Designing a nanobody against a TerB family protein

A phenylalanine on a loop stands out in the otherwise helical binding site of this target, a TerB family tellurite resistance protein from Spirochaetales. All structures here are computer models, and effects on binding are predicted by scoring them, not measured.

Target sequence: MFETDDKKQLFANWLWNVANADNNIAQEEIQIINNIGLALGLKEVKYKEIKQVVIDDVEKAFLLRELFRLAISDKDFADAEKNIIAKFIKEFEIDKEIVTATEKWANSYLENEKQYYNVINNLLVS

Starting nanobody: QVQLQESGGGLVQAGGSLKLSCTASGLTLGSKYMGWFRQIARKKREFVASISSSSGSTNYLDSVKGRFIISRDDAKNTLYLQMNSLKPEDTAVYYCAAGFIIDEDDPDDYMTYWGQGTQVTVSS

Backbone model:
């Protein structure tokens, strides 16, 4: 999965597109991009113009999930980031089932975070 | 468990008004695109209105523009549709929906969460 330099660079470019969607890159987003880059074996995670690259459904699903993970890290999941992810979905013709599964995962993640923050807040108030 | 629950539908005379509500549990509407869709008998479900999560930008089906107003109350986790100057052709089952992403060409494709619908009937 993401075995070629072109595929790795495609991955890095889309992460960068989301992180830089409104020209306001959070420190948490930078850390996520760097950790993903290390996992892919990239020396440096920078945007770099490339030709269009073909990726399979497993790679599409994985990249989509990572784009969502990056976007929800800044709490607001801004419209600019949503628009970039919508472009990715459209450009790669990602199946509706994959999009639905990813949205359900993202919602569950956010609701779980909210639930745990409530636990912590209750401890601080008591 | 995620649930969207519509209310406020009913029977109204042409020219009248109704306000639909959609209350969510198991998801936070303020983080999502939200929309209203309607199913007219024997037709495909069609987009009516949407509101974005962060900017509050709205979009409307041309035939309802100027008559319908979508809004939200994030503190109540509730989406609204104010329907004014109702016409018999507005008769439909109205659904609320939510998703992180919206497809501008086919707005219902990426709406992951749907309500069960509320009937609006406009008599002439």
């Amino acid at each position: 999965m993401f075995e070629t330099d072109d595929k790795k660079q495609l991955f890095a470019n889309w992460l960068w597109n989301v992180a830089n969607a409104d020209n306001n890159i959070a420190q948490e987003e930078i850390q996520i991009i760097n950790n993903i880059g290390l996992a892919l074996g990239l020396k440096e995670v920078k945007y770099k113009e490339i030709k269009q690259v073909v990726i399979d459904d497993v790679e599409k699903a994985f990249l989509l999930r990572e784009l969502f993970r990056l976007a929800i890290s800044d709490k607001d999941f801004a419209d600019a980031e949503k628009n970039i992810i919508a472009k990715f979905i459209k450009e790669f013709e990602i199946d509706k089932e994959i999009v639905t599964a990813t949205e359900k995962w993202a919602n569950s993640y956010l609701e779980n975070e909210k639930q745990y923050y409530n636990v912590i807040n209750n401890l601080l108030v008591s | 468990q995620v649930q969207l629950q519509e209310s406020g539908g009913g029977l109204v005379q042409a020219g009248g008004s109704l306000k639909l509500s959609c209350t969510a549990s198991g998801l936070t509407l303020g983080s999502k695109y939200m929309g209203w869709f309607r199913q007219i008998a024997r037709k495909k479900r069609e987009f009516v209105a949407s509101i974005s999560s962060s900017s509050g930008s709205t979009n409307y089906l041309d035939s309802v523009k100027g008559r319908f107003i979508i809004s939200r109350d994030d503190a109540k986790n509730t989406l609204y549709l104010q329907m004014n100057s109702l016409k018999p052709e507005d008769t439909a089952v109205y659904y609320c929906a939510a998703g992180f992403i919206i497809d501008e060409d086919d707005p219902d494709d990426y709406m992951t969460y749907w309500g069960q619908g509320t009937q609006v009937t406009v008599s002439s």

Numbering is sequential along each chain. Edited residues belong to the binder, whose binding loops are CDR1, CDR2 and CDR3, and the residues they touch belong to the target. Each mutant is built on and compared with the reference, the best design so far.

Q: What follows from Leu29 to Ile, Ile101 to Ser, Asp103 to Ser and Glu104 to Asp? In CDR3, Ile101 nestles among Phe68, Ile85, Ala86 and Ile89, and Asp103 pairs with Lys90. The others lack steady contacts.

A: The mutant is far inferior by the score and cannot be placed reliably on the target. Serine is probably too small and polar for that hydrophobic pocket.

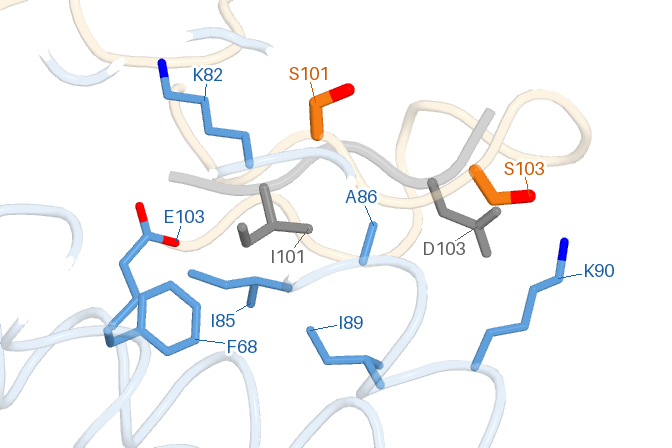
Ile101 to Ser and Asp103 to Ser near Phe68 and Lys90, with old side chains gray, new ones orange and target residues blue. These views use one predicted model apiece and draw its polar contacts as dashes; the text follows the consensus of the predictions, so the two can differ.

Q: What about Tyr33 to Glu, Phe100 to Trp, Asp109 to Glu and Tyr110 to Thr? Tyr33 touches Lys82 and Asn83, Phe100 lies against Phe68 and the loop's Phe77, Asp109 grazes Lys96, and Tyr110 covers Ile89 and Val99.

A: These edits are predicted to diminish binding. Trp100 keeps the aromatic contacts, and Glu33 pairs with Lys82 but approaches Asp79. That repulsion, or the packing lost with Thr110, may be responsible.

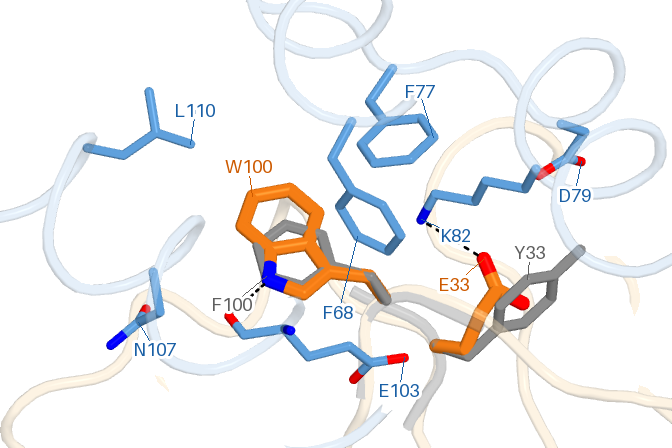
Phe100 to Trp and Tyr33 to Glu near Phe77, Asp79 and Lys82.

Q: How do Tyr33 to Gln, Ser54 to His, Ile101 to Trp and Asp109 to Gln fare? Ser54, in CDR2, hydrogen-bonds to Asp79, while Ile101 occupies the hydrophobic pocket.

A: They are predicted to diminish binding sharply, and no dependable pose emerges. Tryptophan may be too bulky for the pocket.

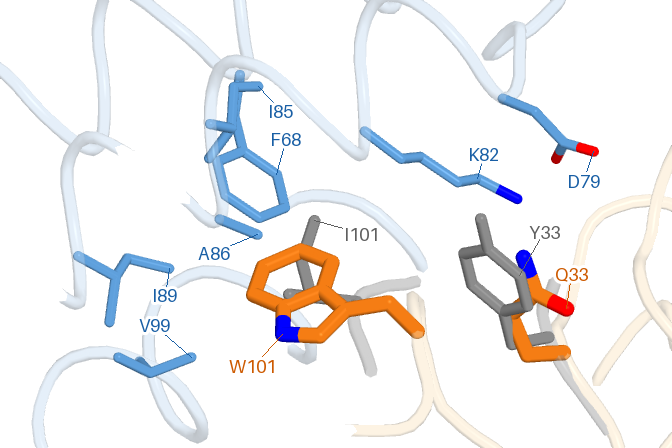
Ile101 to Trp and Tyr33 to Gln near Phe68, Lys82 and Ile89.

Q: What comes of Gly26 to Asp, Ser52 to Asn, Ser53 to Ala and Phe100 to Gly? Gly26 hydrogen-bonds to Asn107 and both serines to Asp79, while Phe100 meets Phe68 and Phe77.

A: By the score, this mutant is far inferior, and its placement is uncertain. Glycine presumably leaves a cavity where the ring sat.

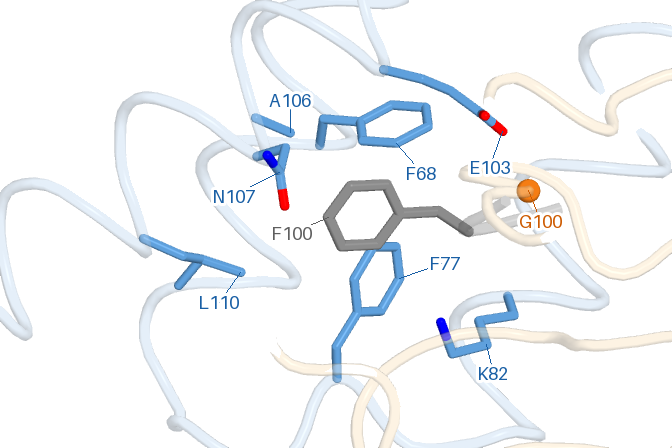
Phe100 to Gly, overlaid on the reference pose, near Phe68 and Phe77.

Q: What do Ser53 to Arg, Ile101 to Val and Asp109 to Tyr do? The old residues contact Asp79, the hydrophobic pocket and, faintly, Lys96.

A: They are predicted to diminish binding greatly, leaving no trustworthy pose. Valine may underfill the pocket, though the bulkier replacements could equally be responsible.

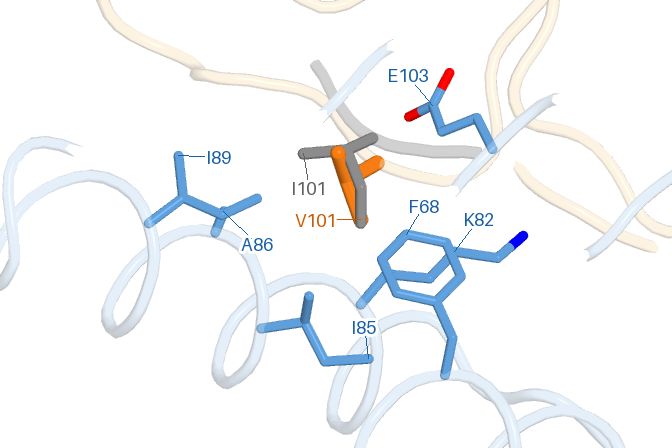
Ile101 to Val near Phe68, Ile85 and Ile89.

Q: What about Thr28 to Asn, Lys32 to Thr, Ser53 to Asp and Tyr110 to Val? The first three hydrogen-bond to Glu111, Asn107 and Asp79 respectively, and Tyr110 rests on Ile89 and Val99.

A: The result is far inferior by the score. Thr32 and Val110 lose those contacts, while Asp53 pairs with Lys82 but sits near Asp79. Lost packing and charge repulsion probably combine.

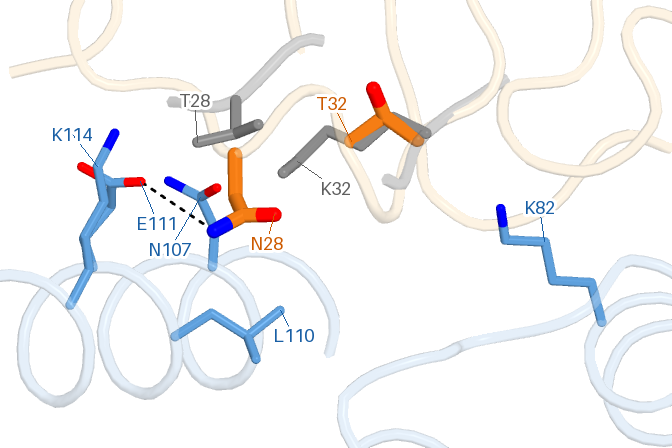
Thr28 to Asn and Lys32 to Thr near Asn107 and Glu111.

Q: How do Lys32 to Ser, Ser55 to Gly and Ser57 to Arg compare? Lys32 hydrogen-bonds to Asn107 and Ser55 to Asp79, while Ser57 has no steady partner.

A: This mutant is inferior by the score. Both positions lose their bonds, and the binder's Ser52 also releases Asp79, suggesting a weakened polar network.

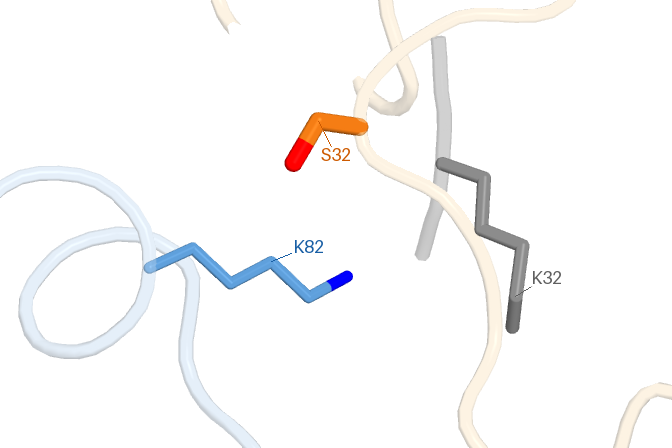
Lys32 to Ser near Lys82, with the old binder overlaid on the new pose.

Q: What happens with Tyr33 to Asn, Ser55 to Lys and Thr112 to Tyr? The originals hydrogen-bond to Asn83, Asp79 and Glu103 respectively.

A: The edits are predicted to diminish binding heavily, and the complex cannot be modelled with confidence. Tyrosine may crowd the target helix around Glu103.

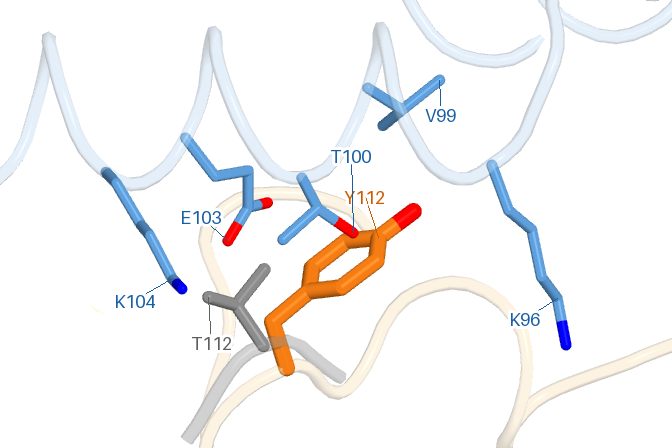
Thr112 to Tyr near Thr100, Glu103 and Lys104.

Q: What of Leu27 to His, Thr28 to Lys, Ser55 to Asn and Phe100 to Arg? Leu27 brushes Asn107, Thr28 bonds to Glu111, Ser55 bonds to Asp79, and Phe100 meets the target's phenylalanines.

A: The combination is far inferior by the score, with no reliable pose. Burying arginine's charge among hydrophobic residues is a plausible cost.

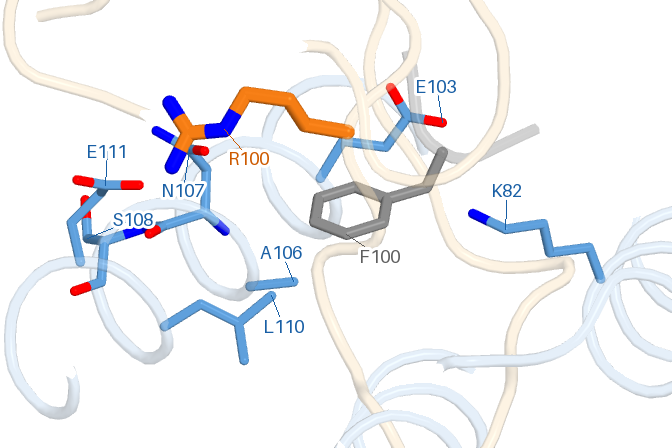
Phe100 to Arg, overlaid on the reference pose, near Ala106 and Leu110.

Q: What follows from Thr28 to Ile, Ser31 to Asp, Tyr33 to Phe and Asp105 to Ser? Their respective polar partners are Glu111, Lys82, Asn83 and Lys90.

A: Together they are predicted to diminish binding steeply. Ile28 and Phe33 pack against the target but lack hydrogen-bonding hydroxyls, and Ser105 gives up the Lys90 salt bridge. Packing apparently fails to repay those losses.

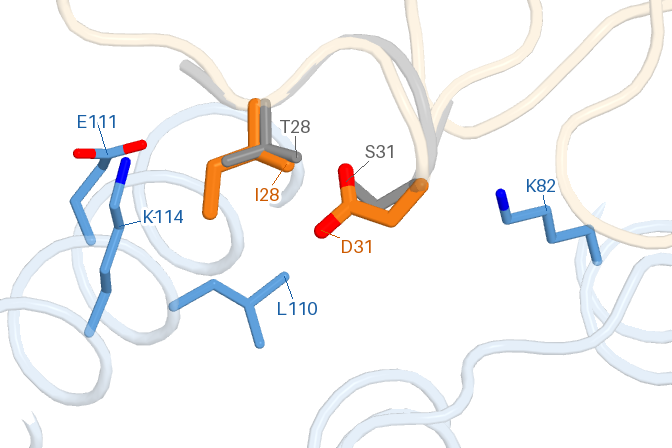
Thr28 to Ile and Ser31 to Asp near Lys82, Glu111 and Lys114.

Q: How do Ser53 to Leu, Ser54 to Arg, Phe100 to Tyr and Asp109 to Ser fare? The serines hold Asp79, Phe100 touches Phe68 and Phe77, and Asp109 skims Lys96.

A: By the score the mutant is far inferior, and its position is unresolved. Crowding near Asp79 or a buried tyrosine hydroxyl could explain this.

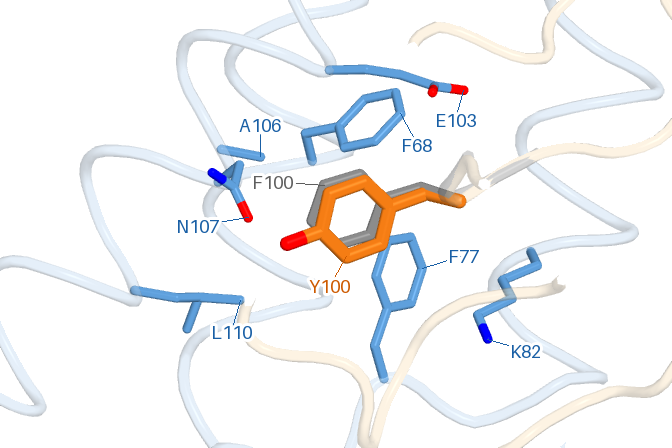
Phe100 to Tyr near Phe68, Phe77 and Leu110.

Q: What about Phe100 to Met with Thr112 to Lys? Both old residues touch Glu103, and Thr112 also lies against Lys104.

A: The pair is predicted to diminish binding greatly and yields no convincing pose. Flexible methionine may fit poorly, or the new lysine may repel Lys104.

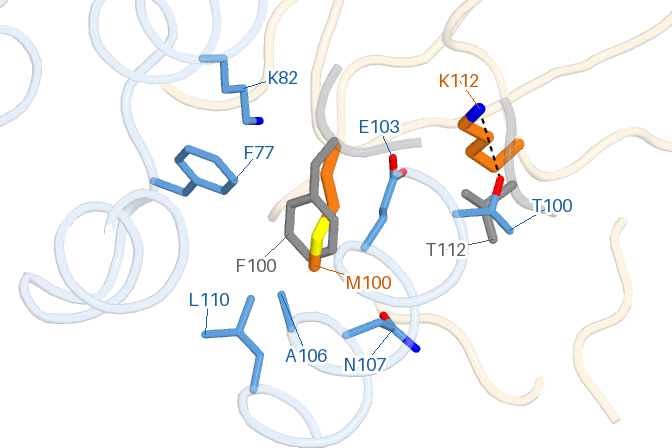
Phe100 to Met and Thr112 to Lys near Phe77 and Glu103.

Q: What comes of Ser54 to Pro with Asp108 to Glu? Ser54 hydrogen-bonds to Asp79, and Asp108 only just reaches Lys96.

A: This mutant is superior by the score and becomes the reference. Pro54 trades the hydrogen bonds for packing against Asp76 and Ala78, while Glu108 has no steady contact. Proline may stiffen CDR2 usefully, though neither edit is tested alone.

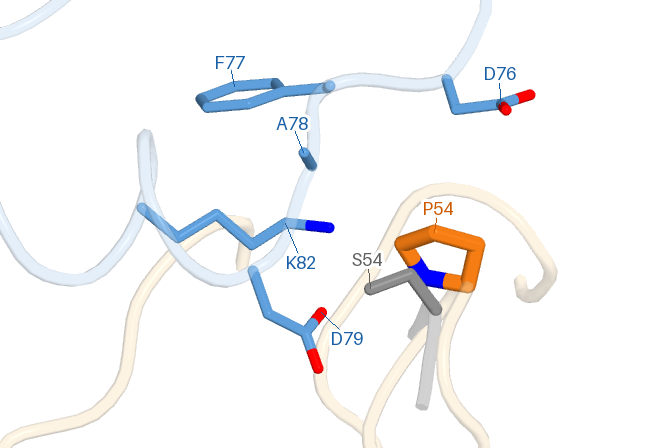
Ser54 to Pro near Asp76, Ala78 and Asp79.

Q: What do Ser31 to Thr and Thr112 to Ser do? The Ser31 backbone bonds to Lys82, and Thr112 bonds to Glu103 while touching Lys104.

A: Predicted binding is essentially unchanged, so the reference stays. Both hydrogen bonds survive, probably because the replacements are so similar.

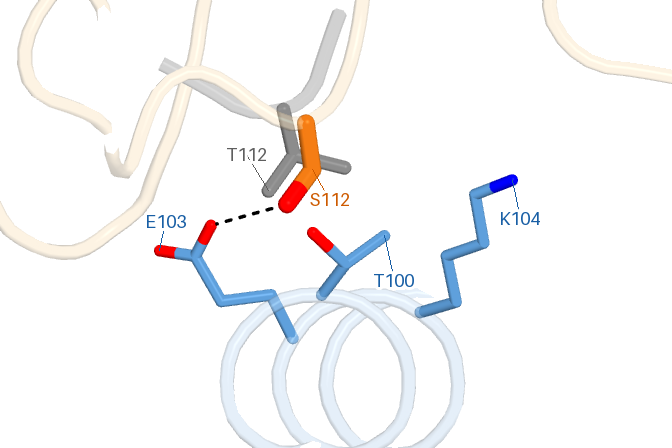
Thr112 to Ser near Glu103 and Lys104.

Q: What of Leu27 to Met with Tyr113 to Asp? Leu27 grazes Asn107 and Glu111, and Tyr113 leans on Asn107.

A: The mutant is about level by the score and is not kept. Asp113 loses its contact, and the binder's Asp103 releases Lys90. The contacts do not explain why this costs so little.

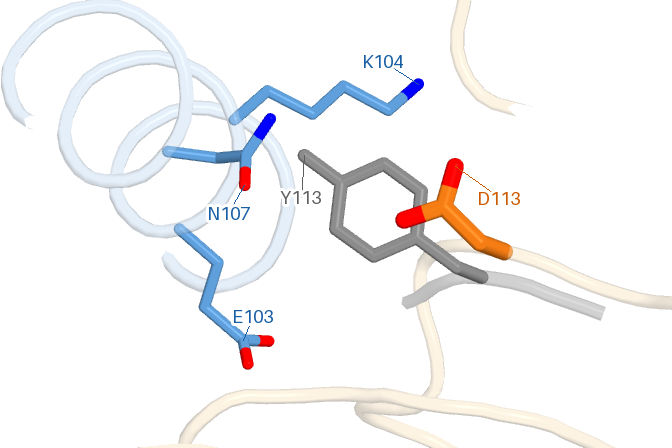
Tyr113 to Asp near Lys104 and Asn107.

Q: How do Leu27 to Met, Leu29 to Ile, Ser31 to Thr and Thr112 to Ser work together? The leucines make little or no contact, while Ser31 and Thr112 bond to Lys82 and Glu103.

A: They are predicted to boost binding, and all four enter the reference. Ser112 keeps its bond and touches Thr100, while the binder's Ser55 and Phe100 regain backbone bonds to Asp79 and Lys82. The loops may settle better, but no single edit can be credited.

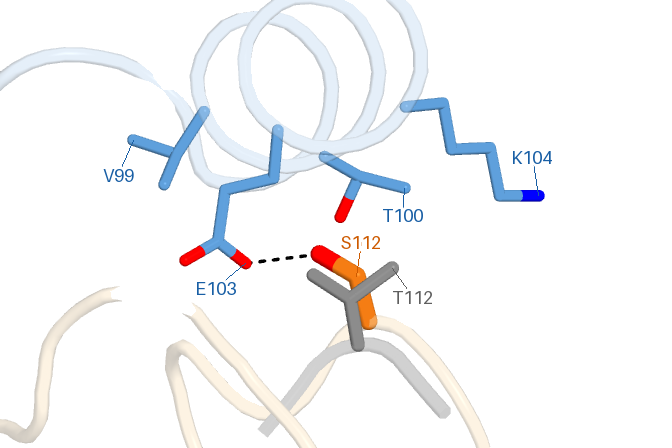
Thr112 to Ser near Thr100 and Glu103.

Q: What happens with Lys32 to Asn, Ser55 to Gly and Phe100 to Ile? Lys32 bonds to Asn107, Ser55 bonds to Asp79, and Phe100 spans Phe68, Phe77, Ala106 and Leu110.

A: Superior by the score, this mutant becomes the reference. Asn32 retains the Asn107 bond, Gly55 releases Asp79, and Ile100 still meets both phenylalanines. The binder's Thr31 now reaches Phe77, so the smaller isoleucine may allow a closer fit.

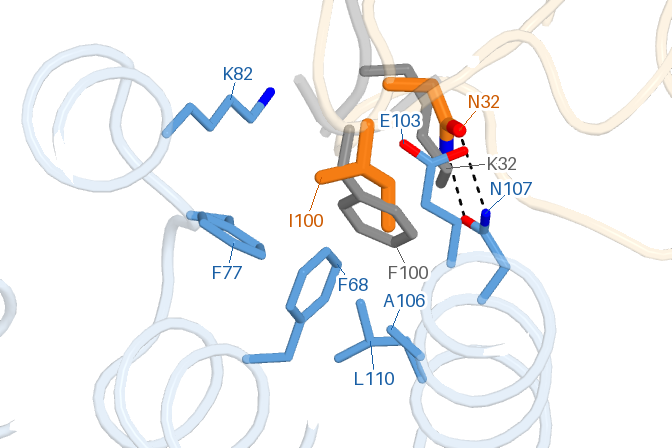
Phe100 to Ile and Lys32 to Asn near Phe68, Phe77 and Asn107.

That mutant is the overall best, far superior to the start by the score and confidently modelled. It carries Met27, Ile29, Thr31, Asn32, Pro54, Gly55, Ile100, Glu108 and Ser112.

Final sequence: QVQLQESGGGLVQAGGSLKLSCTASGMTIGTNYMGWFRQIARKKREFVASISSPGGSTNYLDSVKGRFIISRDDAKNTLYLQMNSLKPEDTAVYYCAAGIIIDEDDPEDYMSYWGQGTQVTVSS

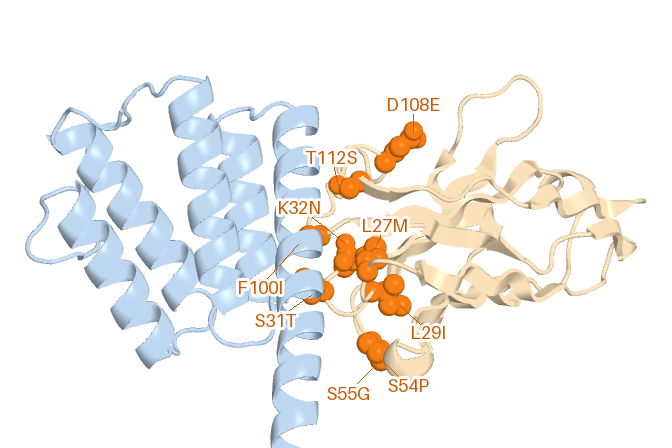
The final complex, with the target pale blue, the binder pale orange and side chains differing from the start as orange spheres.

The predictions favor a hydrophobic pair in CDR3: isoleucine or phenylalanine at binder position 100, facing Phe68 and Phe77, and isoleucine at 101, facing Ile85 and Ile89. Around this core they favor tyrosine at 110 over Ile89 and Val99, tyrosine at 33 against Lys82, and acidic residues near Lys90 and Lys96. Position 32 appears to need a hydrogen-bonding side chain that reaches Asn107, and 112 a small hydroxyl-bearing one for Glu103. In CDR2, the favored designs keep serines at 52 and 53 while accepting proline at 54 and glycine at 55.

The predictions argue against replacing Ile101, shrinking Tyr110, placing acids beside the target's Asp79, enlarging binder position 112, or putting glycine, arginine, tyrosine or methionine at 100. Each warning is an inference from mutants carrying several edits.